# Substitutions in a minibinder against a luciferase-like monooxygenase

The target was a luciferase-like monooxygenase from Actinomycetes.

Target sequence: MTTLGAVYRPQLPPENLRSVVLAAEESGVDSLWLWEDCFLESGIACASAALAWTSRLKVGVGLLPVPLRNVAITAMEAATLERLFPGRVTIGVGHGVQDWMGQVGARVASPLTLLREYTGALKALLAGDRVTVQGRYVQLDGVALDWPPSAPMPIYVGGLGMKTLDLAGEIGDGTILDASADLARVKAISSTREHPVVVYVETDSRDSAFVTDLVAQVAEAGATSVILQQSATSEDPEGFVRFVGSLDGVSA

Starting binder sequence: MTQEERDEKHIQIYDEVADQFRPELDAAYNGGDYVEFFRLLAIVEDLEDARSDAMEALYDASL

The two are predicted to dock like this:
């Protein structure tokens, strides 16, 4: 069964987050998703607040750019969130925009190698392992979390290019596809992997029949989660999440 | 030209082409056209992926 969520865009002021997450939860939205783009709101800080203000809402971060944080702090953050809010947080990682990584001195020579090393180390730390790795970009010397997650915590990988998406299929516990992916691309990517595929879909429509049909098409193409986002010119993010919450569950 | 020199040249060319997309990327993002932003970014990321092959080859040669 395909799940349905909504986006709170980081271009919206952080002061508006509380009212939107409360509206999403009141309306029965299953999940709210956050981007982490430079140099807007922190995805982790916003996720923490959203989870703390709500009781049932699931929160996803799709995605954290791996160059911005040392893998140890990401492991600490993810584990802390899972223990505080069991079963309510999903963490995705990816490249981010390399020009922005360069602006903060975090651009590396091989982003693919960094993403591979980082994701592997992150998953091992979250599994409770003591990790020693001497990679090209990731070095850990006997590092283990004192407070690992109390349950398995999958790590999703997002990407736009085919080599990155192949890597997501190889090492990720799920794949994240952005709103530019058409149905053919969703189908092509989903057919090469067995794990969850999260697909962002942009719509300003408030027509339940139209949106339900759109979601069903994306689900038929292979999406396991469809995350609806408004365009930048659309207003009323509270009303949008209430609309999403009013939709029937996705089914074939 | 050695393979290392070819790889370095490929990296330079990829970076120059990716830089040509920077004004359009910035305009799309700042204008709030996120579908267009991600469409352009997918093109840039394909270039970054090809760039990464060259960077991996240079790293392997340095070992």
């Amino acid at each position: 069964m395909t799940t349905l969520g909504a986006v709170y865009r980081p271009q919206l002021p952080p002061e508006n987050l509380r009212s939107v997450v409360l509206a999403a939860e009141e309306s029965g939205v299953d999940s709210l998703w956050l981007w982490e783009d430079c140099f807007l709101e922190s995805g982790i800080a916003c996720a923490s607040a959203a989870l703390a203000w709500t009781s049932r809402l699931k929160v996803g971060v799709g995605l954290l750019p791996v160059p911005l944080r040392n893998v140890a702090i990401t492991a600490m953050e993810a584990a802390t969130l899972e223990r505080l809010f069991p079963g309510r947080v999903t963490i995705g990682v990816g490249h981010g925009v390399q020009d922005w990584m360069g602006q903060v001195g975090a651009r590396v020579a091989s982003p693919l190698t960094l993403l591979r090393e980082y994701t592997g180390a992150l998953k091992a730390l979250l599994a409770g392992d003591r990790v020693t790795v001497q990679g090209r970009y990731v070095q850990l010397d006997g590092v283990a979390l004192d407070w690992p997650p109390s349950a398995p915590m999958p790590i999703y990988v997002g990407g736009l290019g085919m080599k990155t998406l192949d890597l997501a299929g190889e090492i990720g516990d799920g794949t994240i596809l952005d709103a530019s992916a058409d149905l053919a691309r969703v189908k092509a990517i989903s057919s090469t992997r067995e794990h969850p595929v999260v697909v962002y879909v942009e719509t300003d429509s408030r027509d339940s029949a139209f949106v339900t049909d759109l979601v069903a098409q994306v689900a038929e193409a292979g999406a396991t989660s469809v995350i609806l986002q408004q365009s930048a010119t659309s207003e009323d993010p509270e009303g949008f999440v209430r609309f999403v919450g009013s939709l029937d569950g996705v089914s074939a | 030209m050695t393979q290392e020199e070819r790889d370095e040249k490929h990296i330079q060319i990829y970076d120059e082409v990716a830089d040509q997309f920077r004004p359009e990327l910035d305009a799309a993002y700042n204008g709030g056209d996120y579908v267009e932003f991600f469409r352009l970014l997918a093109i840039v990321e394909d270039l970054e992926d090809a760039r990464s092959d060259a960077m991996e080859a240079l790293y392997d040669a340095s070992l």

However plausible they seem, all structures and binding effects described here were computed, not measured.

## Along the binder's second helix

Once Arg39Gly was introduced in the first trial, predicted binding stayed about the same. Arginine and glycine alike only grazed target Ser180, suggesting that the long, charged side chain contributed little. The starting design was kept.

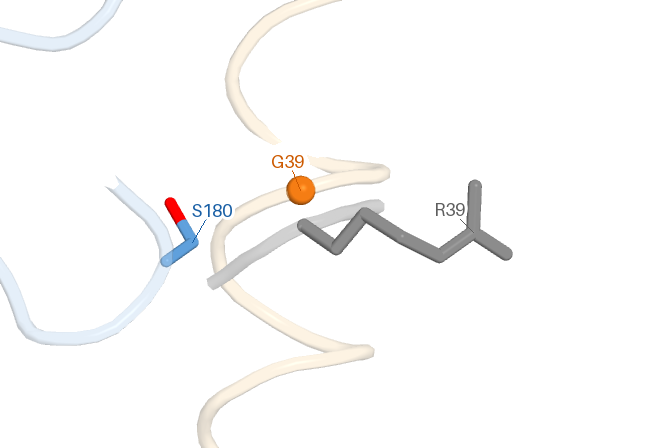
Arg39Gly is shown near target Ser180, with the old side chain gray, the new one orange and target residues blue. The close-ups each come from a single predicted structure, whose polar contacts are dashed; the text follows the consensus of the predictions, so the two can differ.

Introducing Leu41Met + Asp49Pro left predicted affinity essentially unchanged, and neither substitution was retained. Methionine lay against target Val97 and Leu160, as leucine had. Proline gave up aspartate's hydrogen bonds to target Lys163 and Thr164 but rested on Leu112 and Lys163. A new hydrogen bond from binder Glu45 to target Thr164 may have helped compensate.

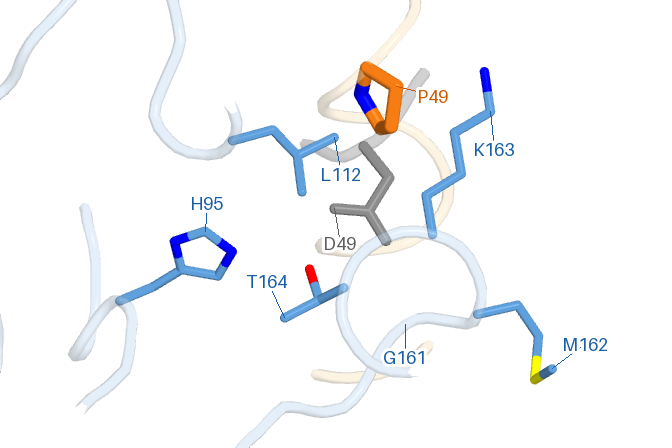
Asp49Pro is shown with target Leu112, Lys163 and Thr164.

Phe38Tyr appeared to improve modelled binding. The ring still contacted target Leu160 and Asp178, while its added hydroxyl formed a hydrogen bond with target Asp37. Reaching a polar partner without sacrificing packing probably explained the gain. This variant became the best design so far.

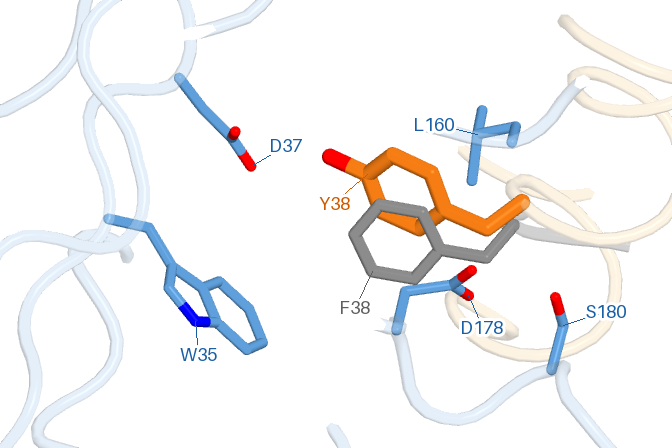
Phe38Tyr is shown with target Asp37, Leu160 and Asp178.

In the mutant Phe21Tyr + Ser52His, predicted binding was enhanced, and both substitutions were carried forward. Serine had rested against target Ser110, whereas the larger histidine hydrogen-bonded to it and contacted target Leu112. Binder position 21 made no lasting contact before or after, so histidine was the likelier contributor, although this trial did not separate them.

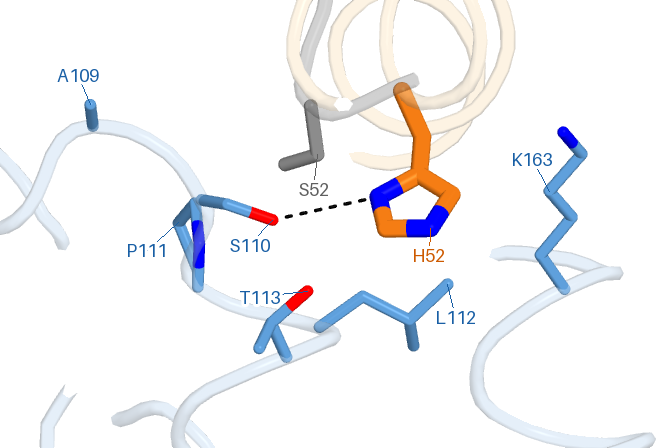
Ser52His is shown with target Ser110 and Leu112.

## Across both helices

Once Glu4Gln + Tyr29Lys + Tyr38Phe + Glu48Ala was introduced, the predicted interaction weakened greatly, and the set was discarded. Binder Lys29 still touched target Trp100 and bonded to the backbone of target Cys38, but lost tyrosine's hydrogen bonds to target Gln11 and Asp37. Binder Phe38 also lost its bond to Asp37, Ala48 gave up a salt bridge to target Arg107, and binder position 4 remained out of contact. No single loss could be blamed.

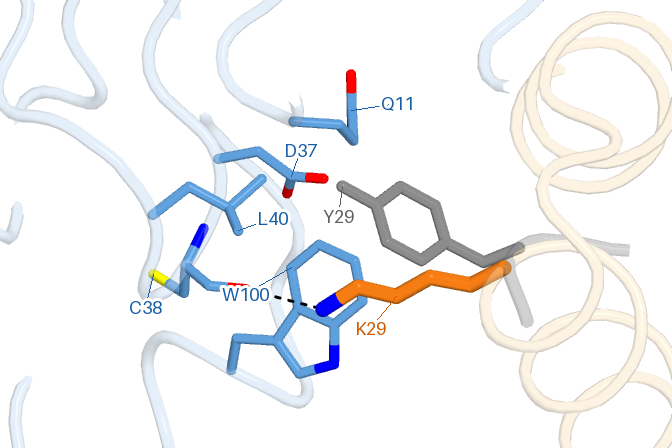
Tyr29Lys is shown with target Gln11, Asp37, Cys38 and Trp100.

Introducing Glu4Gln + His10Gln + Glu48Ala + Leu58Ala greatly increased predicted affinity, and all four entered the best design so far. The binder shifted, engaging more of its first helix. Unlike histidine, its Gln10 lay against target Ala109 and Ser110. Binder Asp7 and Ile11 also reached Ala109, and Asp7 formed a salt bridge with target Arg136. Binder positions 4 and 58 had no stable partners in either version.

The new contacts apparently outweighed the loss of binder Glu48's salt bridge and Tyr29's hydrogen bonds. Glu4Gln and Glu48Ala had also been in the preceding trial, a reminder that a group's outcome is no verdict on each member.

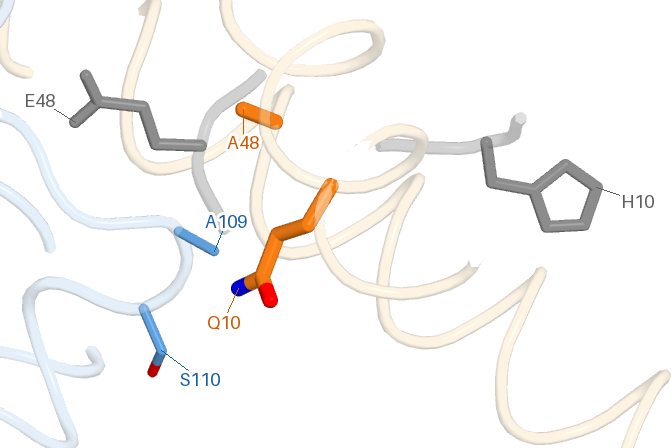
His10Gln and Glu48Ala are shown with target Ala109 and Ser110, the old binder overlaid on the new pose.

## The first helix and its neighbours

Gln3Trp + Tyr14Gln + Leu41Val + Asp46Gln appeared to impair computed binding severely and was dropped. Tryptophan lost a marginal contact with target Arg136. Binder Gln14 exchanged packing on target Gln98 for hydrogen bonds to Arg107 and the Ala109 backbone, while valine touched target Leu160 instead of Val97. Binder Gln46 lost aspartate's packing and backbone hydrogen bond at target Met162. The added polar contacts evidently could not offset the other changes.

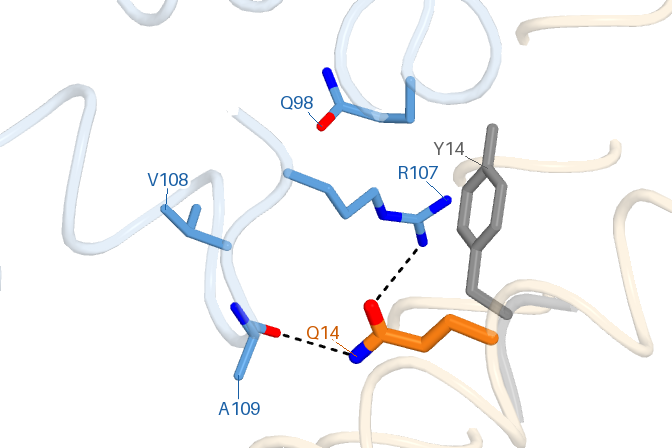
Tyr14Gln is shown with target Gln98, Arg107 and Ala109.

In the mutant Tyr14Val, predicted binding was roughly preserved. Tyrosine had leaned on target Gln98, while the smaller valine merely brushed target Arg107, so the ring's contact seemed dispensable. With nothing gained, tyrosine stayed.

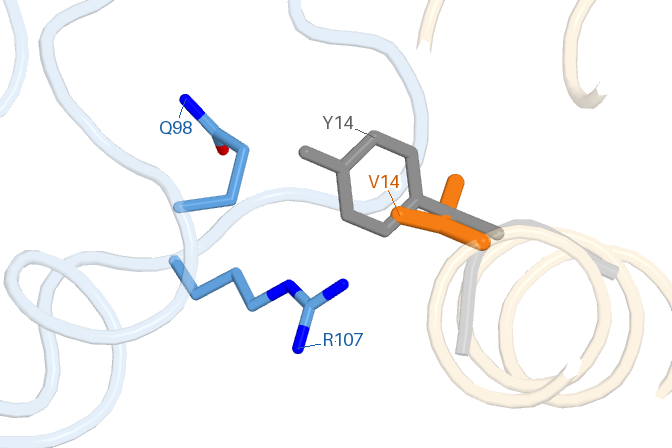
Tyr14Val is shown with target Gln98 and Arg107.

Once Asp7Glu + Ile11Asn + Leu41Ile + Ala42Val was introduced, the modelled interaction weakened, and none was kept. Glutamate maintained the salt bridge to target Arg136, and asparagine hydrogen-bonded to target Arg107 and the Val108 backbone. However, binder positions 7, 10 and 11 all lost their packing on target Ala109. Binder Ile41 touched target Leu160 instead of Val97, and Val42 kept alanine's contact with Leu160. A close fit around Ala109 may have been worth more than the extra hydrogen bonds, since polar groups must shed water to pair.

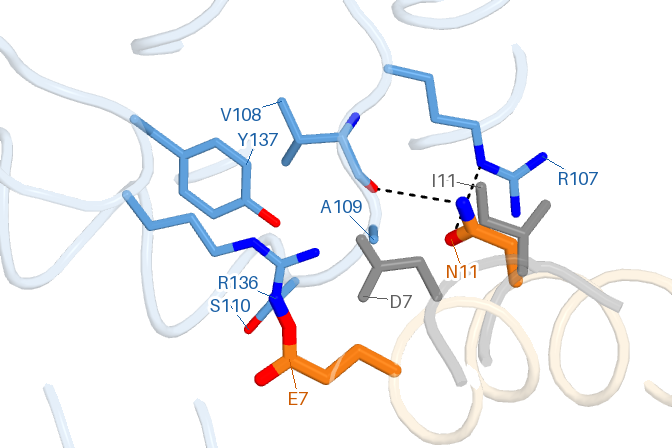
Ile11Asn and Asp7Glu are shown with target Arg107, Val108, Ala109 and Arg136.

Introducing Lys9Tyr + Gln10Asn + Tyr38Lys + Ala58Leu sharply decreased predicted affinity, and the variant was set aside. Asparagine, one carbon shorter than glutamine, no longer reached target Ala109 or Ser110. Binder Lys38 lay against target Leu160 and Asp178 but lacked tyrosine's bond to Asp37 and contact with Val97. The pose shifted, and binder Asp7 and Ile11 lost their partners too, while positions 9 and 58 stayed out of contact. Disturbing two patches together probably explained the size of the decline.

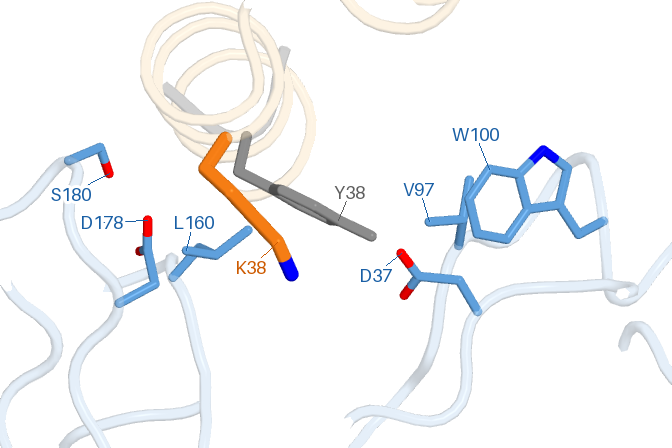
Tyr38Lys is shown with target Asp37, Val97, Leu160 and Asp178.

## Binder positions 39 and 21

Arg39Glu appeared to have little effect on predicted binding and was not adopted. Glutamate skimmed target Ser180 just as arginine had. Together with the earlier glycine, this charge reversal suggested that neither size nor charge mattered much here.

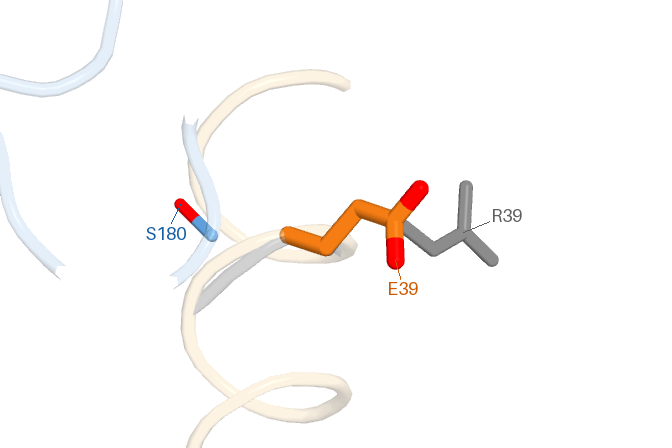
Arg39Glu is shown beside target Ser180.

In the mutant Tyr21Phe, computed binding was about the same, so tyrosine remained. Neither ring held a contact with the target. This reversion supported the inference that Ser52His had supplied the gain when the two positions changed together, although the pose had since shifted.

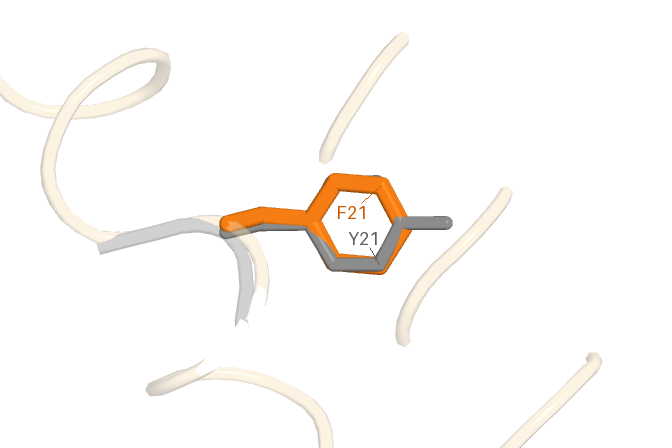
Tyr21Phe is shown with no target residue near enough to draw.

## Facing the target's loops

Once Gln3Arg + Asp7Trp + Ile11Lys + Tyr14Leu was introduced, the predicted interaction weakened greatly, and the set was rejected. The binder shifted, and none of the new residues engaged the target, ending their predecessors' contacts with target Gln98, Ala109 and Arg136. Binder Gln10 also let go. Removing an acid and adding two positive charges may have suited target Arg107 and Arg136 poorly, and tryptophan may have been too bulky. Hydrogen bonds regained by binder Tyr29 and Tyr34 did not rescue the design.

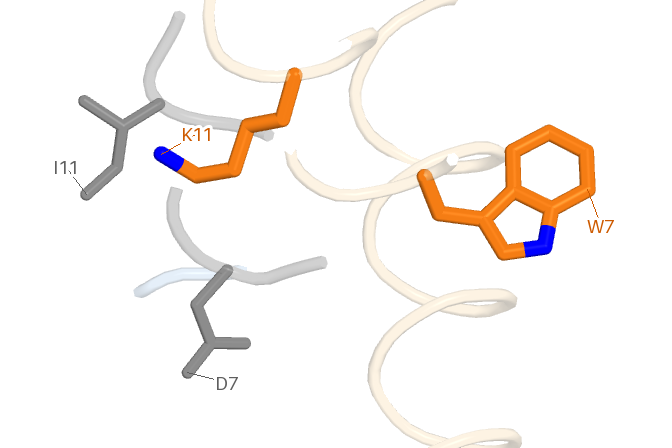
Asp7Trp and Ile11Lys are shown with the old binder overlaid on the new pose and no target residue near enough to draw.

Introducing Tyr29Thr + Glu45Asn + Asp46Tyr + Asp49Leu greatly decreased predicted affinity, leaving the best design so far unchanged. Previously, binder Tyr29 had rested on target Trp100, Glu45 and Asp46 had bonded to the backbone of target Gly161 and Met162, and Asp49 had touched target Lys163. The variant could not be placed reliably, so its contacts were unknown. Carboxylates pair well with exposed backbone NH groups, making their removal a plausible but unconfirmed cause.

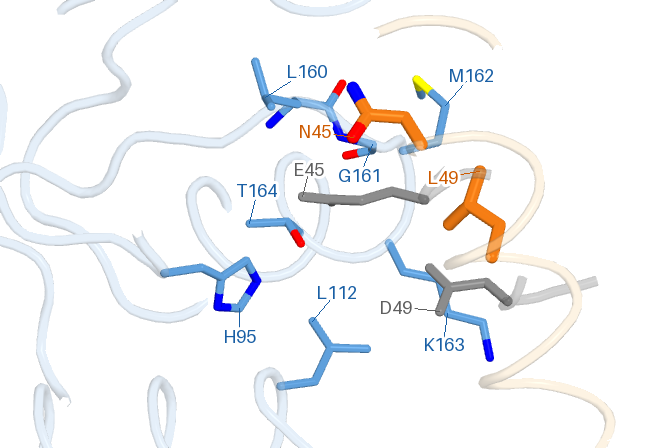
Glu45Asn and Asp49Leu are shown with target Gly161, Met162 and Lys163, the variant overlaid on the earlier design's pose.

Tyr29Met + Tyr38Met + Asp49Arg + Asp53Glu appeared to impair modelled binding severely and was not carried forward. The pose shifted and all four positions disengaged. The methionines reproduced neither the tyrosines' packing on target Trp100, Val97 and Leu160 nor the hydrogen bond to target Asp37. Both aspartates' contacts with target Lys163 vanished, including binder Asp53's salt bridge. Arginine may have been repelled by that lysine, but its effect was not isolated.

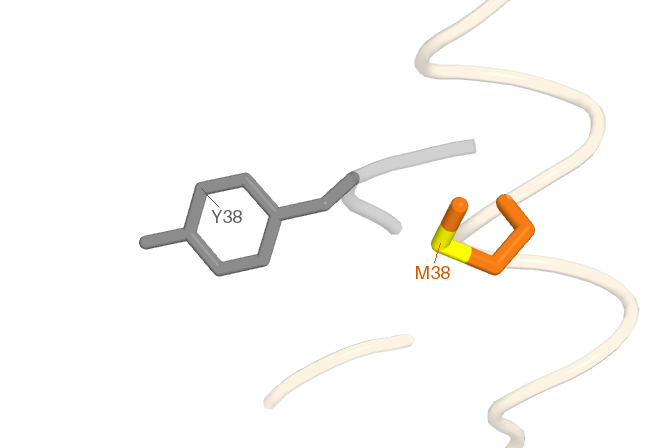
Tyr38Met is shown with the old binder overlaid on the new pose and no target residue near enough to draw.

## The whole interface

The best design overall came from the sixth trial and carried Glu4Gln + His10Gln + Phe21Tyr + Phe38Tyr + Glu48Ala + Ser52His + Leu58Ala. It was predicted to bind far better than the starting design, with a confidently modelled interface.

Final binder sequence: MTQQERDEKQIQIYDEVADQYRPELDAAYNGGDYVEFYRLLAIVEDLADARHDAMEAAYDASL

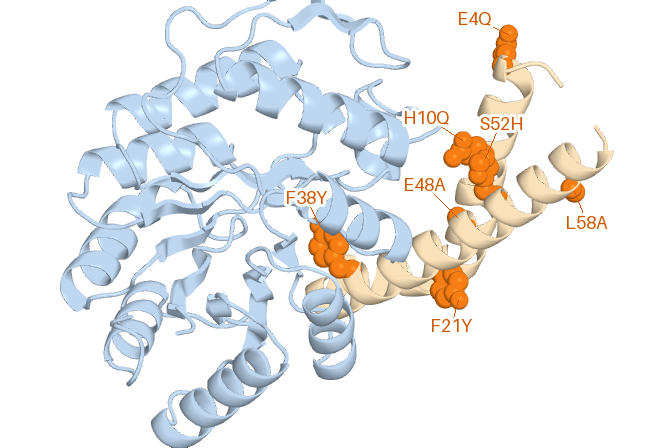
The final complex is shown with the target pale blue, the binder pale orange and side chains that differ from the start as orange spheres.

The predictions favored a binder that engaged three patches. In the first, tyrosine at binder position 38 combined packing with a hydrogen bond to target Asp37, the only gain demonstrated by a single substitution. Around it, aromatic Tyr29 and Phe37 covered target Trp100, while nonpolar Leu41 and Ala42 met target Val97 and Leu160.

In the second, acidic side chains at binder positions 45, 46 and 53 met the backbone of target Gly161 and Met162 and the charge of Lys163. In the third, binder Asp7, Gln10 and Ile11 fitted around target Ala109, with the short acid also pairing with target Arg136. Support for these two patches came from grouped substitutions, so individual preferences were less certain.

Binder positions 14, 21 and 39 tolerated the single substitutions tried. The predictions disfavored combinations that replaced binder Tyr29 or Tyr38, stripped several acids from beside the target's Gly161 to Lys163 stretch, or gave up the fit around target Ala109, even in exchange for new hydrogen bonds.